# Design review: a nanobody against lipoprotein LpqH

The target is lipoprotein LpqH from Mycobacteriaceae.

Target sequence: MITTTPASAAPAPPGQSSGTPTETQAVAGGARLTIDGKSEDFKGQLSCTTSAETTNIVISQPTATIAIAMSQDASNVQSVGIGRVDGVSLSFQEHAAGVEAKATKDGNNYEIKGTAIGYDKDNPDKQITESFEIQVTCP

Starting nanobody, numbered sequentially rather than by an antibody scheme: QVQLQESGGGLVQPGGSLRLSCAASGSISGLYLLGWYRQPPGKQREWVATIDFFGDTVYADSVKGRFAISRDNAKNTVYLQMNDLKPEDTAVYYCNARRGTASSWGQGTQVTVSS

Predicted complex (target, then binder):
């Protein structure tokens, strides 16, 4: 699931874990997000989950979310959702026309960059295309 | 390349309600932007509502407070709940799904609001 819990994560319960894979409980964290050359620190609740087939990274704020799905080794980006960041919703999906993305992984450090397409809330009928880069470290 | 089919249109009196459904032929659990548009008689198609892949919604001023868009990714369906319908809401309503540069449209369902 690219979309994760919209509710804010509670403080750590003593156990685990949901989903099929080993799930890391959401923790405070963040990403360096660049959209169309403008960079910001996107801080929120970070969840990194790895299964046999995929790695999913989600960073959630109350009103904005970044979600990334990729192959376990980051060799193939499956999806990137950037929702409601400065009023803009953008996505990349593998095999969709007009968008591209690639990732690199160095230990727990991930860099995902490409182009995404979506809309601005102030003109939602009009398609926009933006470059993006997300740098995030999983615990 | 999702195929879309709208349903739920019909004739309704002013003040009434209808719920439109849009069934997709493939998964919309991906990062699709989903929307409803309408084409009033003799006018150009106009935007009504959009729901993004995290569930955030935006509405045209003319329908805000009366219409609600929602999506059920498990059923590959998007909905438009239309309340307090007015004669100016009479139109053919179209579902739209966008991902990348691709845009898919349904064939439309007629909504007629008449006393």
């Amino acid at each position: 699931m690219i979309t994760t819990t919209p509710a804010s994560a509670a403080p750590a319960p003593p156990g685990q874990s949901s989903g099929t894979p080993t799930e890391t409980q959401a923790v405070a964290g963040g990403a360096r997000l660049t959209i169309d050359g403008k960079s910001e620190d996107f801080k929120g609740q970070l969840s990194c989950t790895t299964s046999a087939e995929t790695t999913n990274i989600v960073i959630s704020q109350p009103t904005a979310t970044i979600a990334i799905a990729m192959s376990q080794d980051a060799s193939n980006v499956q999806s990137v959702g950037i929702g409601r960041v400065d009023g803009v919703s953008l996505s990349f999906q593998e095999h969709a026309a007009g968008v591209e993305a690639k990732a690199t992984k160095d230990g727990n450090n991930y860099e995902i960059k490409g182009t995404a397409i979506g809309y601005d809330k102030d003109n939602p009928d009009k398609q926009i295309t933006e470059s993006f880069e997300i740098q995030v470290t999983c615990p | 390349q999702v195929q879309l089919q709208e349903s739920g249109g019909g004739l309704v009196q002013p003040g009434g309600s209808l719920r439109l459904s849009c069934a997709a032929s493939g998964s919309i659990s991906g990062l699709y932007l989903l929307g409803w548009y309408r084409q009033p008689p003799g006018k150009q198609r106009e935007w009504v509502a959009t729901i993004d892949f995290f569930g955030d919604t935006v509405y045209a001023d003319s329908v805000k407070g009366r219409f609600a868009i929602s999506r059920d990714n498990a059923k590959n369906t998007v909905y438009l709940q239309m309340n307090d319908l007015k004669p100016e809401d009479t139109a053919v309503y179209y579902c739209n799904a966008r991902r990348g540069t691709a845009s898919s449209w349904g064939q439309g369902t007629q909504v007629t609001v008449s006393s």

All structures and binding effects here are a prediction model's presumably reasonable guesses, not measurements.

## Step 1: D52N and R99Q

The binder is altered by D52N and R99Q, and its predicted grip loosens greatly. In the starting design, CDR2 Asp52 hydrogen-bonds to target Ser89, and CDR3 Arg99 rests against target Gln93. Both mutations remove a charge, but the variant has no reliable pose to show which matters.

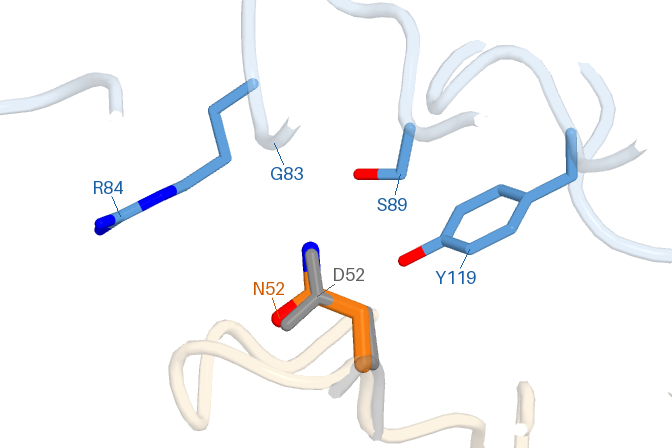
D52N laid onto the earlier pose near target Ser89 and Tyr119, with the old side chain gray, the new one orange and target residues blue. The close-ups each come from a single predicted structure, whose polar contacts are dashed; a bond that most other predictions lack is treated as absent in the text.

## Step 2: D56G and T101S

D56G with T101S appears highly detrimental to predicted binding. Binder Asp56 forms a salt bridge with target Arg84, which glycine cannot make. Binder Thr101 hydrogen-bonds to and lies against target Ala97; serine keeps its hydroxyl but lacks its methyl. Either loss could contribute, as the variant cannot be placed confidently.

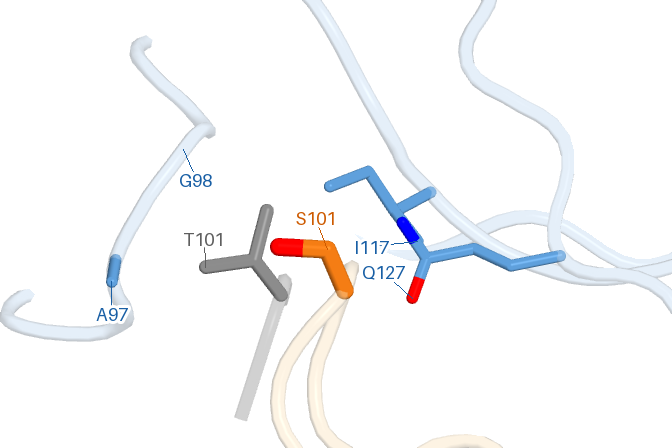
T101S laid onto the earlier pose near target Ala97 and Gly98.

## Step 3: F53M and F54V

With F53M and F54V, the binder is predicted to grip far worse. Its Phe53 covers target Gly81, Ile82 and Ser89 through Ser91, while its Phe54 covers target Thr65, Ala67, Gly81 and Gly83. Strand glycines leave exposed backbone that plausibly suits a flat ring. With both rings gone, no dependable pose emerges.

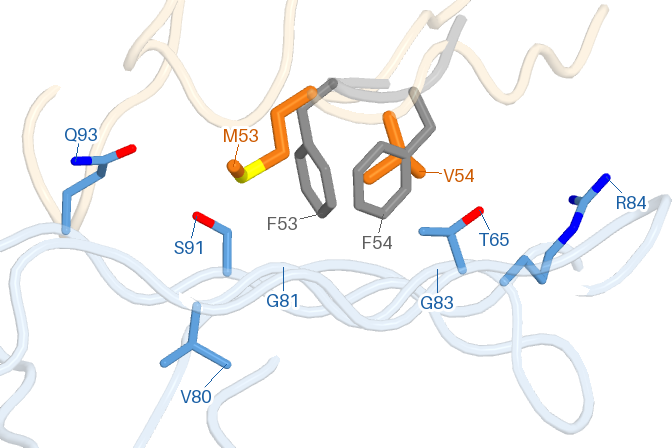
F53M and F54V near target Thr65, Gly81, Gly83 and Ser91.

## Step 4: R99Q and T101R

For R99Q and T101R, the computed consequence is a large loss of binding. The original CDR3 residues meet target Gln93 and Ala97. A long arginine at binder position 101 might disturb the backbone pairing with target Ala97, but the new placement is too uncertain to tell.

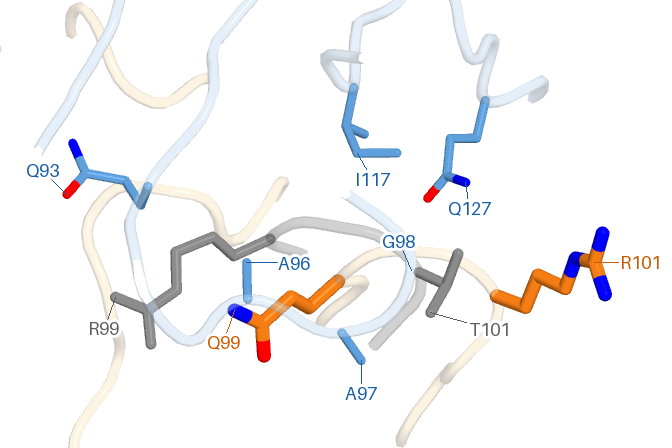
R99Q and T101R near target Gln93, Ala96 and Ala97.

## Step 5: T50I and D56E

The modeled complex suggests that T50I with D56E tightens binding. Binder Ile50 keeps threonine's contact with target Tyr119 and also reaches target Pro124. Binder Glu56 still touches target Arg84, without the salt bridge. A nonpolar side chain against tyrosine and proline rings is a plausible benefit, though it is not tested alone. Both mutations enter the working design.

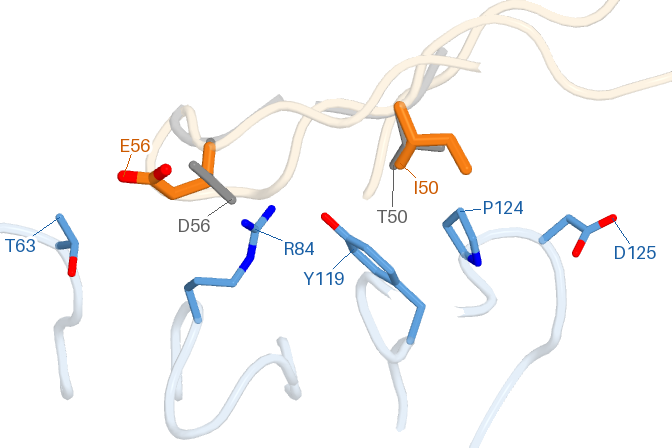
T50I and D56E near target Arg84, Tyr119 and Pro124.

## Step 6: E56K and R98N

Predicted affinity following E56K and R98N turns out far lower, with no trustworthy pose. Lysine would bring a positive charge beside target Arg84. Binder Arg98 hydrogen-bonds to the backbone of target Pro124, which the shorter asparagine may not reach. Neither mutation is kept.

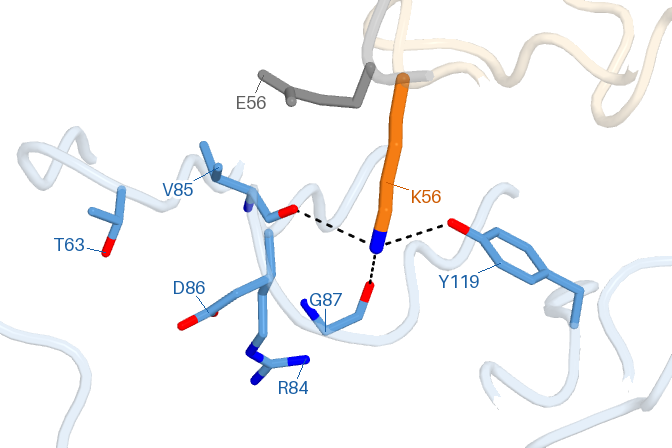
E56K near target Arg84 and Asp86.

## Step 7: G30R and E56D

The binder receives G30R and E56D, and its modeled grip loosens. Its Gly30 only grazes target Gln93, and arginine there finds no steady partner. Binder Asp56 regains the salt bridge to target Arg84. Elsewhere, binder Leu31 trades target Ser91 for Gln93, and target Tyr119 gains a hydrogen bond from binder Asp52 but loses contact with binder Ile50. Lost packing may outweigh the new polar bonds. The working design stands.

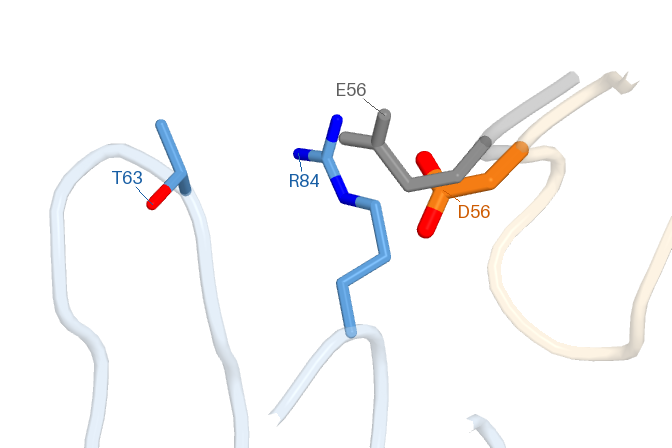
E56D near target Thr63 and Arg84.

## Step 8: G30D and R99L

G30D with R99L appears detrimental to computed binding, so the pair is dropped. Binder Asp30 makes no lasting contact, while binder Leu99 touches target Gln93 and Ala96 as arginine does. CDR1 gains contacts with target Gln93, but binder Asp52 and Phe53 lose packing against target Ser89 and Gly81, respectively. The cost may therefore arise indirectly, in CDR2.

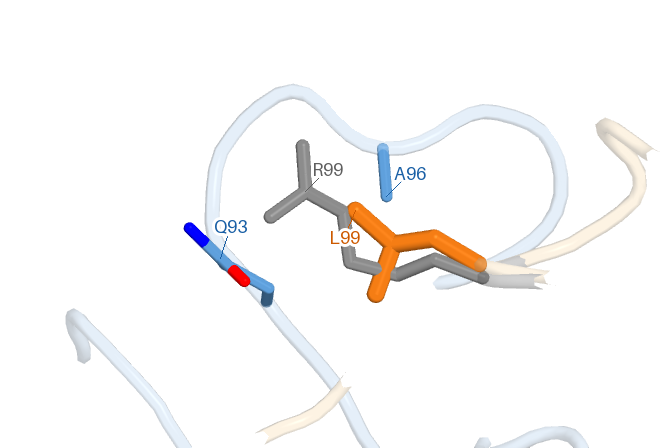
R99L near target Gln93 and Ala96.

## Step 9: F53L and T101G

With F53L and T101G, the binder is expected to grip far worse. Leucine offers less flat surface to target Gly81 and Ser91. Glycine could still pair with the backbone of target Ala97, but may leave CDR3 too flexible. No credible pose is available to distinguish these explanations.

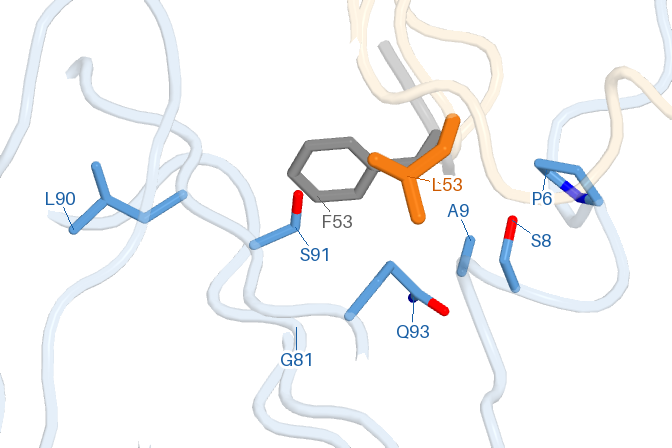
F53L near target Gly81, Leu90 and Ser91.

## Step 10: F54I and G100L

F54I and G100L bring a large predicted loss of binding and leave the pose unresolved. Branched isoleucine may fit poorly where the ring lies over target Gly81 and Gly83. Binder Gly100 skims target Ala96, Ala97 and Ile117, among others, and may occupy a space too tight for leucine.

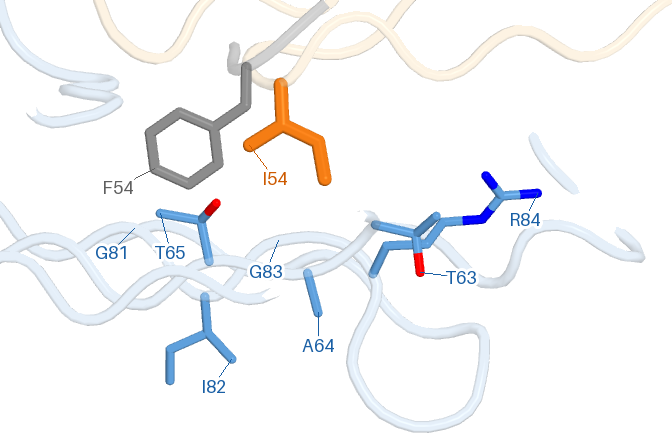
F54I near target Thr65, Gly81 and Gly83.

## Step 11: L33V and V58L

The modeled complex suggests that L33V with V58L leaves binding about the same. Binder Val33 keeps target Tyr119 but loses Gly118. Binder Leu58 extends beyond valine's contact with target Pro124 to Arg84, Tyr119 and Lys121, while CDR2 loses packing against target Ser89. Gains and losses may cancel, and the working design is unchanged.

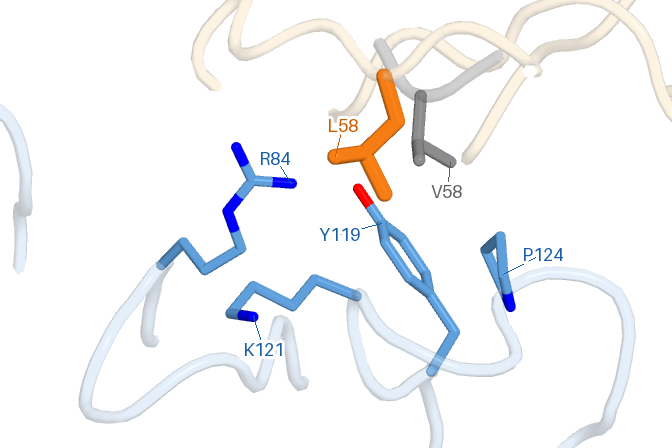
V58L near target Arg84, Tyr119, Lys121 and Pro124.

## Step 12: F53M and F54M

Computed affinity following F53M and F54M turns out far lower. The pose shifts: binder Met53 retains only target Ser91, binder Met54 loses target Ala67, and binder Leu31, Leu33 and Asp52 also lose contacts. As step 3 suggests, these strands seem poorly served when both rings are removed.

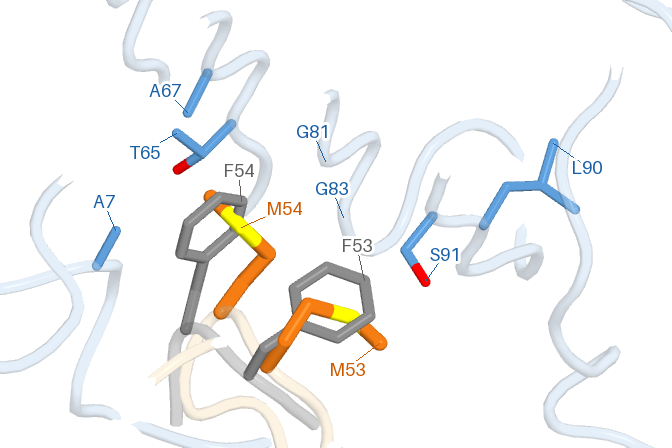
F53M and F54M near target Thr65, Gly81 and Ser91, with the old binder laid onto the new pose.

## Step 13: L31Y and L33S

CDR1 is altered by L31Y and L33S, and the predicted grip tightens. Binder Leu31 touches target Val80 and Ser91, whereas tyrosine there has no steady contact. Binder Ser33 keeps target Tyr119 but gives up Gly118. The pose shifts, and unmutated binder Tyr32 settles against target Ile117, Gly118 and Tyr119. The benefit plausibly comes through this neighbor, perhaps because serine leaves it room. Both mutations carry forward.

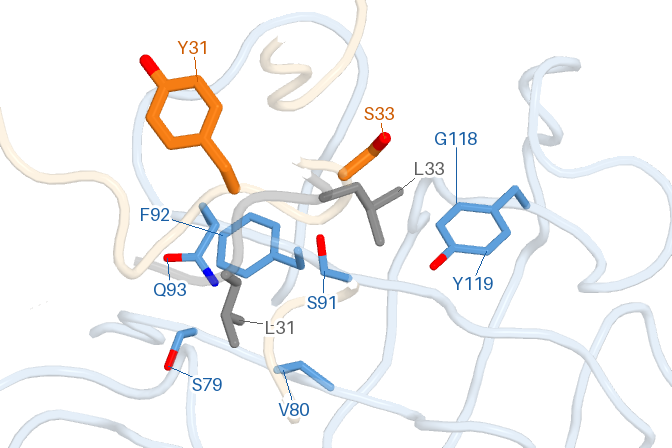
L31Y and L33S near target Val80, Ser91, Gly118 and Tyr119.

## Step 14: F53M and E56D

F53M with E56D appears beneficial to predicted binding, and both join the working design. Binder Met53 keeps target Gly81 and Ser91 but loses Leu90. Binder Asp56 touches target Arg84 without the salt bridge that glutamate makes in the preceding pose. These losses do not explain the gain, though binder Tyr32 now also reaches target Ser91. Unlike in steps 3 and 12, methionine here has binder Phe54 beside it, as well as an altered CDR1.

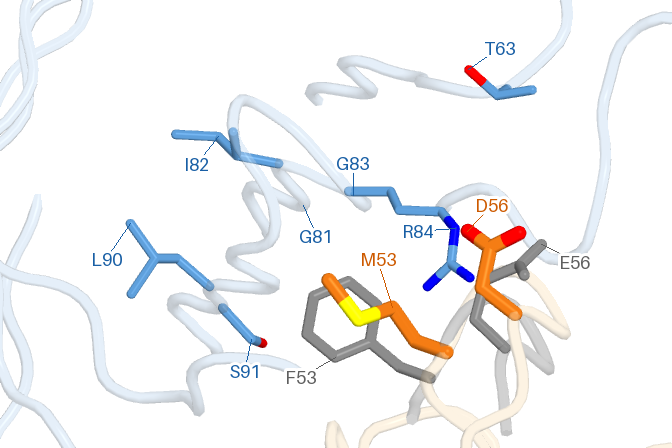
F53M and E56D near target Gly81, Arg84 and Ser91.

## Step 15: D52N and M53F

With D52N and M53F, the modeled binder grips worse, so neither is kept. Binder Asn52 preserves the hydrogen bond to target Ser89, but loses packing there and the backbone hydrogen bond to target Tyr119. Binder Phe53 touches the same residues as methionine, yet binder Tyr32 leaves target Ser91 and binder Asp56 leaves target Arg84. Either the lost charge or the bulkier ring could be responsible.

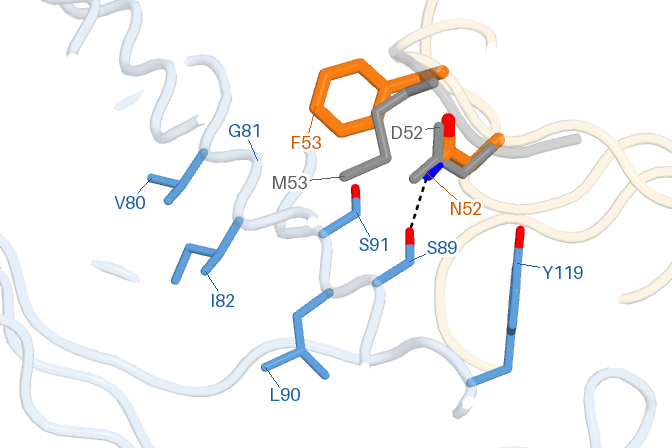
D52N and M53F near target Gly81, Ser89, Ser91 and Tyr119.

## Step 16: I51N and R99Q

Predicted affinity following I51N and R99Q turns out far lower. Binder Ile51 only brushes target Tyr119, and asparagine makes no steady contact, so any harm there may come from unsettling CDR2. Binder Gln99 touches target Gln93 and Ala96 but lacks arginine's hydrogen bond to the backbone of target Glu94. The pose shifts, and binder Ser33 and Ile50 lose target Tyr119.

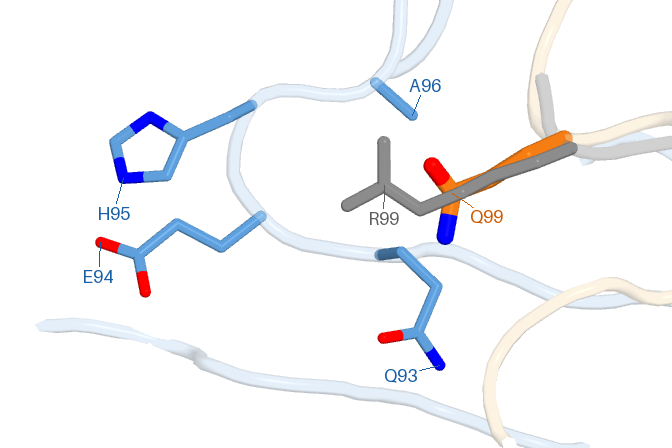
R99Q near target Gln93, Glu94 and Ala96.

## The resulting design and what the target wants

The best design comes from step 14. It carries L31Y, L33S, T50I and F53M, with position 56 back at aspartate. Its interface is confidently modeled, and its predicted binding is far better than the starting design's.

Final sequence: QVQLQESGGGLVQPGGSLRLSCAASGSISGYYSLGWYRQPPGKQREWVAIIDMFGDTVYADSVKGRFAISRDNAKNTVYLQMNDLKPEDTAVYYCNARRGTASSWGQGTQVTVSS

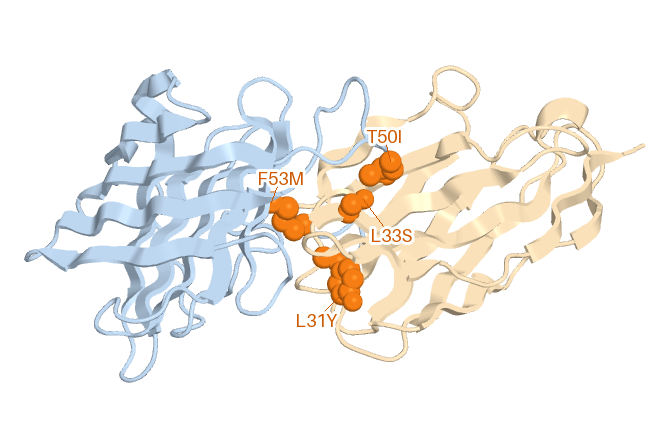
The final complex, with the target pale blue, the binder pale orange and side chains that differ from the start as orange spheres.

The predictions favor covering the target's strands around Gly81 with an aromatic binder Phe54 and, in the final setting, a flexible Met53. Around target Tyr119 and Pro124, they favor the binder's aromatic Tyr32, small Ser33 and nonpolar Ile50, supported by its Trp47 and Val58.

The preferred polar anchors are binder Asp52 at target Ser89 and an acidic binder residue 56 beside target Arg84, though a salt bridge alone does not track the outcomes. In CDR3, binder Arg98, Arg99 and Thr101 hydrogen-bond to the target's loop backbone.

The predictions argue against replacing binder Phe54, Asp52 or these CDR3 residues, enlarging its Gly100, making its Ile51 polar, charging its position 30, or placing glycine or lysine at its position 56. Every mutation is tested with a partner, so each preference remains an inference.